# Substitutions in a nanobody against an Actinomycetes isomerase

The target is an isomerase from Actinomycetes, possibly a single domain: MPQITVQYPAALAVGFDRRGFALAAHAAASDLISSALEGFKTRFLVLDETVVGDGNPNSHMLHAIVDILPGRPEELKTRLGKLVLGLLEAHLTIPSAYSVQVTTEIRELHRYHQRVLP

The starting nanobody, numbered sequentially rather than by an antibody scheme: QVQLVESGGGLVQPGGSLRLSCAASRSLSNFAIVGWYRQAPGKERESVASHFLRFFIDYADSVKGRFTISRDNAKNTVYLQMNSLKPEDTAVYYCTTLDLKNGARSWGQGTQVTVSS

Predicted starting complex, target first:
Amino acid sequence: MPQITVQYPAALAVGFDRRGFALAAHAAASDLISSALEGFKTRFLVLDETVVGDGNPNSHMLHAIVDILPGRPEELKTRLGKLVLGLLEAHLTIPSAYSVQVTTEIRELHRYHQRVLP
Amino acid sequence: QVQLVESGGGLVQPGGSLRLSCAASRSLSNFAIVGWYRQAPGKERESVASHFLRFFIDYADSVKGRFTISRDNAKNTVYLQMNSLKPEDTAVYYCTTLDLKNGARSWGQGTQVTVSS
Repeated sequence: MPQITVQYPAALAVGFDRRGFALAAHAAASDLISSALEGFKTRFLVLDETVVGDGNPNSHMLHAIVDILPGRPEELKTRLGKLVLGLLEAHLTIPSAYSVQVTTEIRELHRYHQRVLP
Repeated sequence: QVQLVESGGGLVQPGGSLRLSCAASRSLSNFAIVGWYRQAPGKERESVASHFLRFFIDYADSVKGRFTISRDNAKNTVYLQMNSLKPEDTAVYYCTTLDLKNGARSWGQGTQVTVSS
């Protein structure tokens, strides 16, 4: 049941279509890894302050963690990481003055449990 | 709304080849996925080949080495070259797209491929 966490600096918020990214990522990843669409959950964490490299104020970062159930092949996890990275890039509009390092990491969920309520 | 029009299906003998085409009403840059699914009688629709953005192509194991997906961005067209066709490839083949902005899925009307001696 994929869990996606995107950490991004406030400086990038205006150019980041977060909802569009989440919907596209859920649908595309559902196809790629054969996981039910309704199980995908994405949250966005805006960061008050970030420091990249030597501290240049125009250097920014954005990082996504994709947590999936264990047992998928390493090649499939690599493809998922590239897919999410490409979708992040497609939903970001970056001012020409900025340099942004966009990164993804695929992790495996440990002891994952779910209940759907009411 | 995206319109997808498939063509190129037909009857072919085992070992033969067909090339399917899918003309999209919009630029292919609007899609996170362009691809082909198929549905044989009494079976669920299954993925055959998918082109994920500009990054990679994924094929069903049953068609690897025999089928090739490609695209012509200038013509807004996706192709499926099908070689070494087998009777089990008999199905209705559907072109599909996934919208880049919101993940909405679109389907063509389908084109019949029949592999029979």

All structures and effects here are predicted, and none comes from a binding measurement.

## D58E/R105K

What follows from exchanging two binder residues for others of like charge?

Prediction: The modelled interaction gets weaker. Glu58 in CDR2 and Lys105 in CDR3 keep the salt bridges to target Arg79 and Asp31, respectively, and Glu58 adds packing on Leu32 and Arg79. These contacts do not explain the decline.

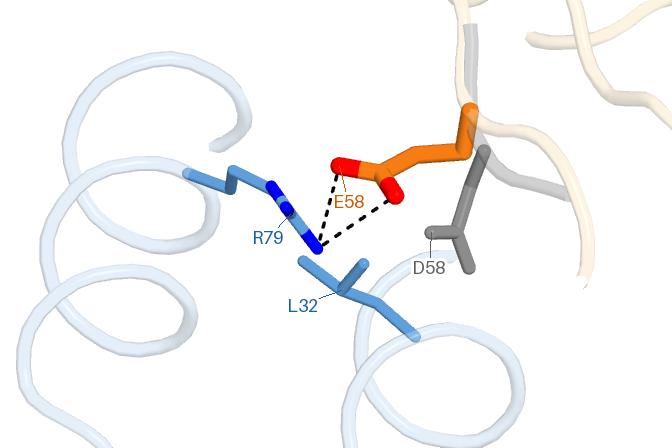
D58E beside target Leu32 and Arg79, with old side chains gray, new ones orange and target residues blue. Only one of the repeated predictions is pictured each time, with dashes for its possible hydrogen bonds; a bond that most other predictions lack is treated as absent in the text.

## D58V/L100H

How do valine in CDR2 and histidine in CDR3 fare?

Prediction: The calculation disfavors them. Val58 trades the salt bridge with target Arg79 for packing. His100 keeps the backbone hydrogen bond to target His91 but loses leucine's packing on Ala90 and His91, a patch that may prefer a nonpolar partner.

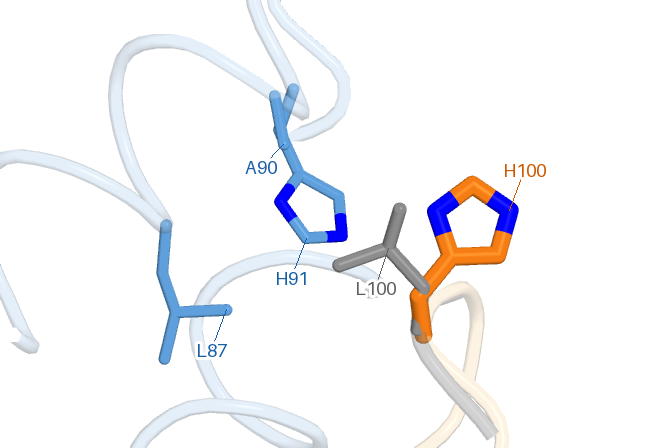
L100H with target Leu87, Ala90 and His91.

## I33M/F52Y

What happens with methionine in CDR1 and an added hydroxyl in CDR2?

Prediction: The modelled interaction gets stronger, and this mutant becomes the running best. Ile33 lay against target Ala28 and Asp31, whereas Met33 only grazes Asp31. Tyr52 retains phenylalanine's packing on target Leu32 and Leu83, adds Ala28 and Asp31, and hydrogen-bonds to the Leu32 backbone. A ring with a polar tip plausibly suits this mixed surface, though neither substitution is tested alone.

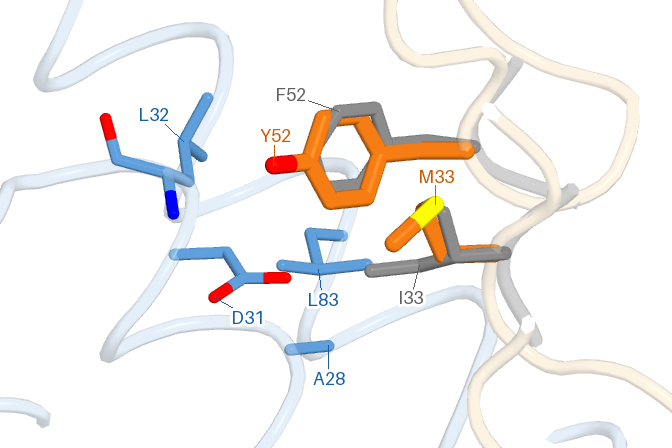
F52Y and I33M with target Ala28, Asp31, Leu32 and Leu83.

## D58T/L98I

What do two beta-branched side chains do?

Prediction: The calculation favors the pair, which is carried forward. Thr58 packs on target Arg79 without the salt bridge, so that charge pair appears dispensable. In CDR3, Ile98 keeps leucine's contact with target Ala27 and shifts from Ala28 to Asp31. Binder Tyr52 also leaves Ala28 and gains a hydrogen bond to Asp31, which may contribute.

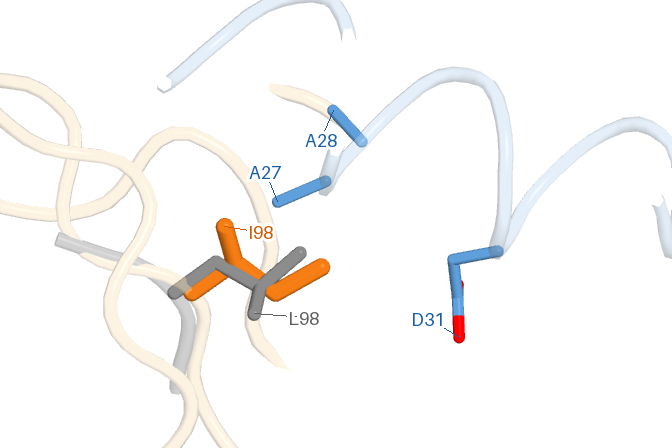
L98I with target Ala27, Ala28 and Asp31.

## Y52F/L100F

How does phenylalanine fare at both positions?

Prediction: The modelled interaction gets much weaker. Without the hydroxyl, Phe52 loses the hydrogen bonds to target Asp31 and the Leu32 backbone, a likely cost, while Phe100 keeps leucine's contacts. Binder Leu53 also comes away from target Gly86 and Leu87, and Phe55 replaces Phe56 against target Leu83.

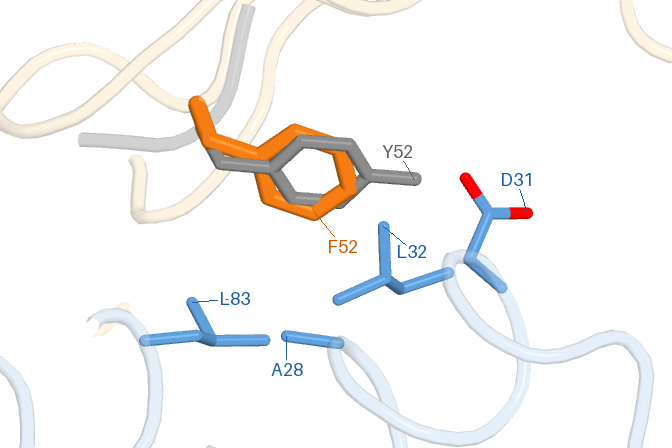
Y52F with target Ala28, Asp31, Leu32 and Leu83.

## A32Y/F55Y/K101R/N102K

What comes of enlarging residues in all three CDRs?

Prediction: The mutant is strongly disfavored by the calculation, with no reliable placement on the target. Previously, binder Phe55 rested on target Gly86, Lys101 paired with Asp17, Ala32 grazed Ala28 and Leu87, and Asn102 grazed Leu23 and Ala24. Crowding is possible, but no single cause can be identified.

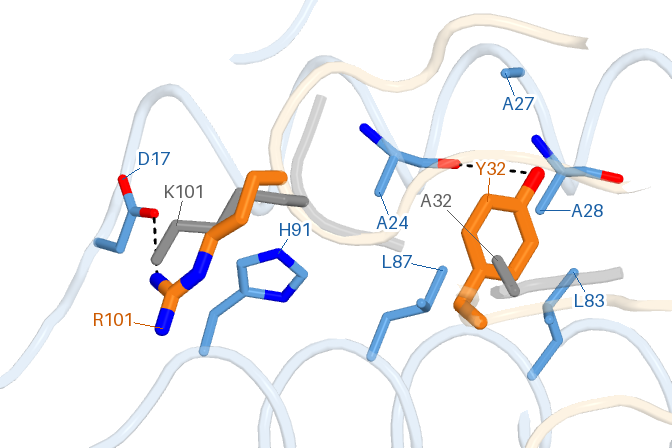
A32Y and K101R with target Asp17, Ala24, Ala27, Ala28, Leu83, Leu87 and His91.

## T58S/G103S

What is the effect of a serine each in CDR2 and CDR3?

Prediction: The modelled interaction weakens sharply. Ser58 hydrogen-bonds to target Arg79 where threonine packed. Ser103 presses on target Leu23, where glycine only skimmed Leu23, Ala24 and Ala27. The loop may need glycine's small size or flexibility, but the contacts alone do not account for so large a drop.

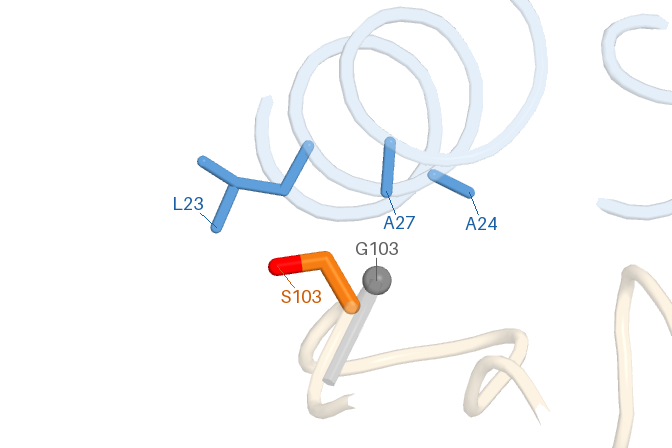
G103S with target Leu23, Ala24 and Ala27.

## Y52R/R105Y

What if the binder's tyrosine and arginine trade places?

Prediction: The calculation strongly disfavors the swap and finds no dependable binding arrangement. Tyr52 hydrogen-bonded to target Asp31 and packed on Leu32 and Leu83, while Arg105 formed a salt bridge with Asp31. Arginine probably substitutes poorly for the ring, and neutral tyrosine cannot supply the charge.

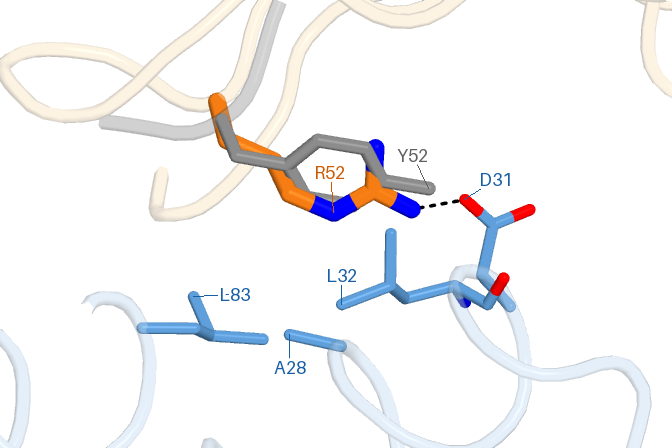
Y52R with target Ala28, Asp31, Leu32 and Leu83.

## F56Y/L100T

How do hydroxyl-bearing replacements for two nonpolar binder residues fare?

Prediction: The modelled interaction gets weaker. Phe56 in CDR2 covered target Leu32, Arg79 and Leu83, but Tyr56 packs only on Lys82. Thr100 keeps the backbone bond to target His91 and loses Ala90, while binder Leu53 loses target Leu87. The reduced nonpolar packing seems to outweigh a new backbone bond from binder Lys101 to His91.

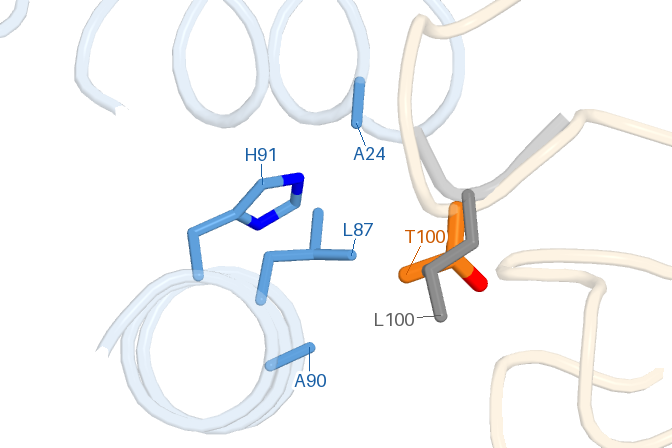
L100T with target Ala24, Leu87, Ala90 and His91.

## V34L/L53I/R54G/D99E

What results from three conservative substitutions and a glycine?

Prediction: The calculation favors this mutant, making it the running best. Ile53 in CDR2 packs on target Gly86 and Leu87 as leucine did. Gly54 brushes target Lys82, replacing an arginine that by now has no stable contact. Position 34 still lacks steady contact, and position 99 still grazes target Ala24. These similar contacts leave the gain unexplained.

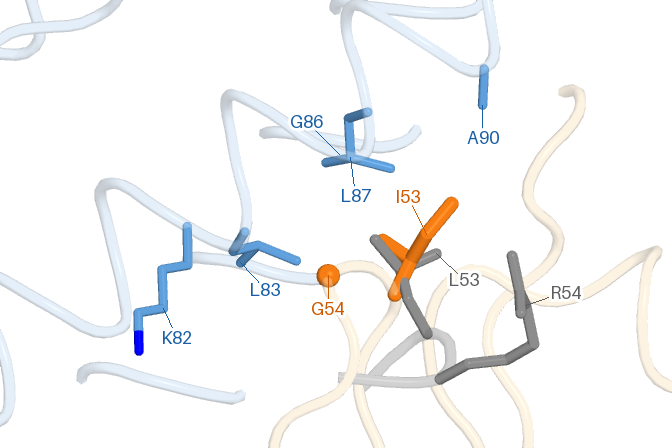
L53I and R54G with target Lys82, Leu83, Gly86, Leu87 and Ala90.

## I57L/I98D

What happens when two binder isoleucines become leucine and aspartate?

Prediction: This pair is heavily disfavored by the calculation, and no trustworthy complex emerges. Ile57 in CDR2 only brushed target Arg79, but Ile98 packed on Ala27 and Asp31. Aspartate at 98 is the likelier cause, since it would remove nonpolar packing and put a negative charge beside another.

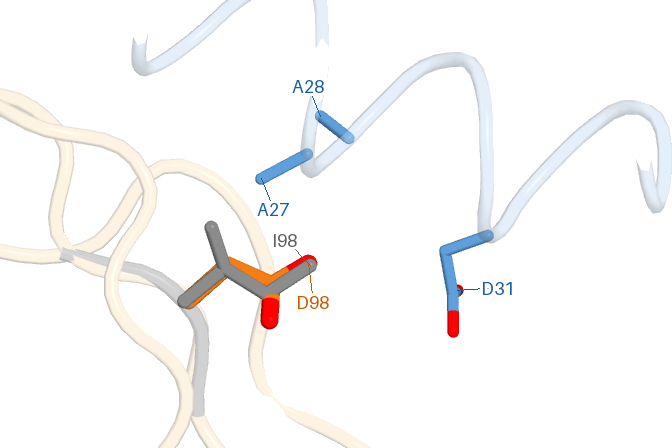
I98D, laid onto the earlier design's pose, with target Ala27, Ala28 and Asp31.

## Y52S/I98V/G103A/R105E

How does the binder respond to two smaller side chains, an added methyl and a charge reversal?

Prediction: The modelled interaction gets far weaker, and the binder's position is uncertain. Binder Tyr52, Ile98 and Arg105 all engaged target Asp31, and Gly103 skimmed the same helix. Ser52 and Val98 offer less packing surface, and Glu105 would be expected to repel Asp31, but their effects cannot be separated.

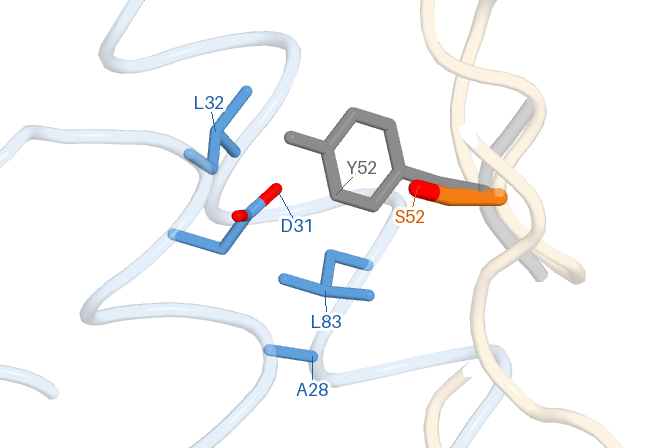
Y52S, laid onto the earlier design's pose, with target Ala28, Asp31, Leu32 and Leu83.

## F55D/I57D

What do two aspartates in CDR2 do?

Prediction: The modelled interaction strengthens, and both join the running best. Position 55 has no steady target contact before or after, and position 57 still only brushes target Arg79. Negative charge may complement the target's Arg79 and Lys82 from a distance, but no new contact confirms this.

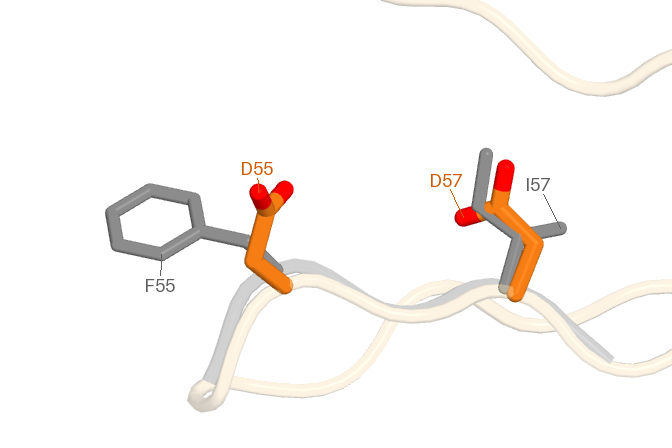
I57D and F55D, with no target residue close enough to be drawn.

## Y52V/I53P

How do valine and proline fare side by side in CDR2?

Prediction: The calculation disfavors them by a wide margin. Val52 keeps only target Leu83, losing tyrosine's hold on Asp31 and Leu32, and Pro53 gives up Gly86 and Leu87. Binder Phe56, Thr58 and Ile98 also lose contacts, suggesting that this stretch helps seat the wider interface.

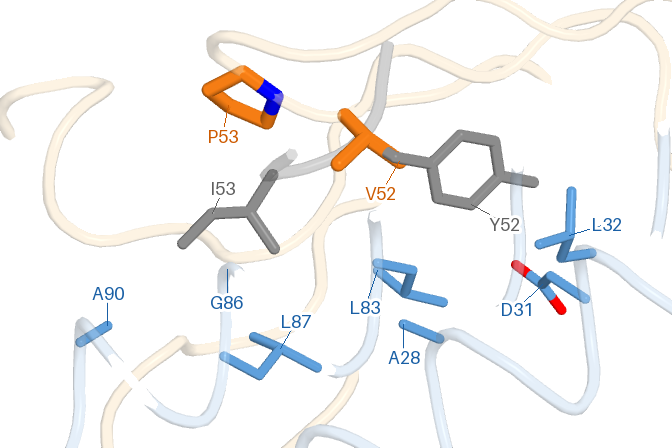
Y52V and I53P with target Ala28, Asp31, Leu32, Leu83, Gly86, Leu87 and Ala90.

## A32S/L100A/K101R/R105M

What follows from a CDR1 serine combined with three CDR3 substitutions?

Prediction: The modelled interaction becomes much weaker. Met105 merely grazes target Asp31, ending arginine's salt bridge, and Ala100 loses leucine's packing on Ala90 and His91. Binder Tyr52 also stops packing on Asp31. Ser32 keeps alanine's light contacts, and a new backbone bond from Arg101 to His91 apparently cannot offset the losses.

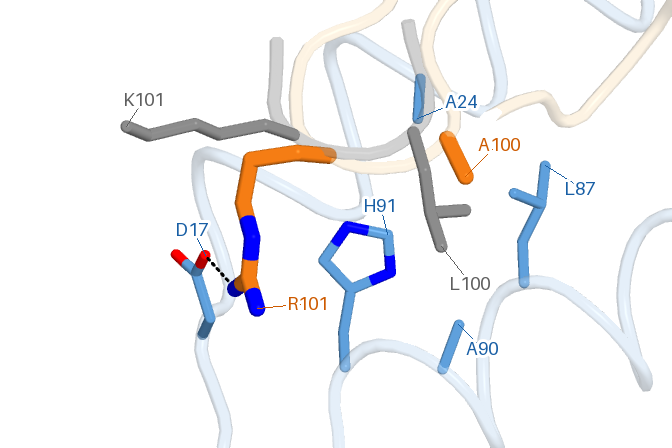
L100A and K101R with target Asp17, Ala24, Leu87, Ala90 and His91.

## L100F/N102L

What is the effect of more nonpolar bulk in CDR3?

Prediction: It is disfavored by the calculation. Phe100 keeps target Ala90 and the backbone bond to His91 but no longer packs on His91, so a flat ring may fit less well than leucine. Leu102, like asparagine, only skims the target. Binder Lys101 gains a backbone bond to His91, while Tyr52 loses packing on Asp31.

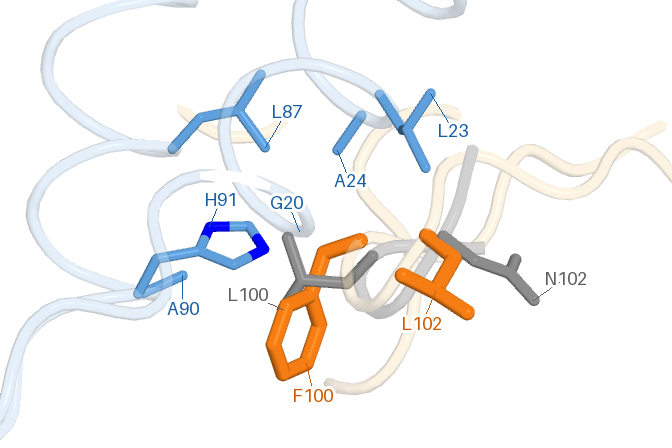
L100F and N102L with target Gly20, Leu23, Ala24, Leu87, Ala90 and His91.

## The overall best

The best design carries I33M/V34L/F52Y/L53I/R54G/F55D/I57D/D58T/L98I/D99E. Its modelled interaction is far stronger than the starting design's, and its interface is predicted with confidence.

Its sequence is: QVQLVESGGGLVQPGGSLRLSCAASRSLSNFAMLGWYRQAPGKERESVASHYIGDFDTYADSVKGRFTISRDNAKNTVYLQMNSLKPEDTAVYYCTTIELKNGARSWGQGTQVTVSS

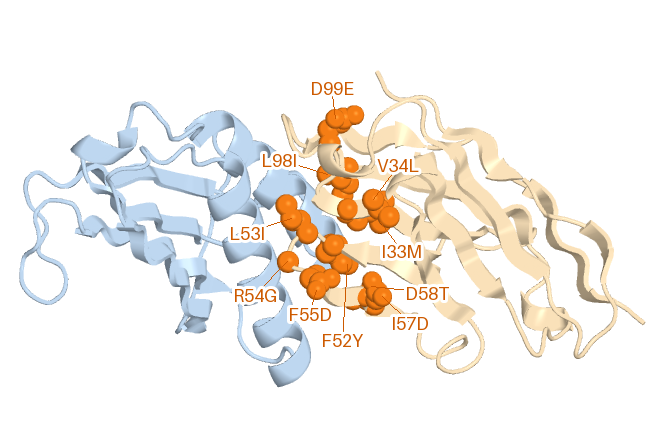
The whole final complex, target pale blue and binder pale orange, with side chains that differ from the start as orange spheres.

## What this target wants

The predictions favor a binder that covers a largely nonpolar helical surface and supplies polar partners for target Asp31. Binder Tyr52 does both, hydrogen-bonding to Asp31 while packing on Leu32 and Leu83. Framework Tyr37 adds another hydrogen bond to Asp31, and Arg105 a salt bridge.

Around these, the calculation favors nonpolar binder side chains: Ile53 on target Gly86 and Leu87, Phe56 on Leu32, Arg79, Lys82 and Leu83, Ile98 on Ala27 and Asp31, and Leu100 on Ala90 and His91, with a backbone bond to His91. Thr58 packs on target Arg79 without needing a charge, and peripheral positions 55 and 57 accept aspartate.

The predictions argue against replacing binder Tyr52, Leu100 or Arg105, enlarging Gly103, putting proline at 53, or placing acidic residues at 98 or 105 beside target Asp31. Every mutant combines substitutions, so these preferences for individual positions remain inferences.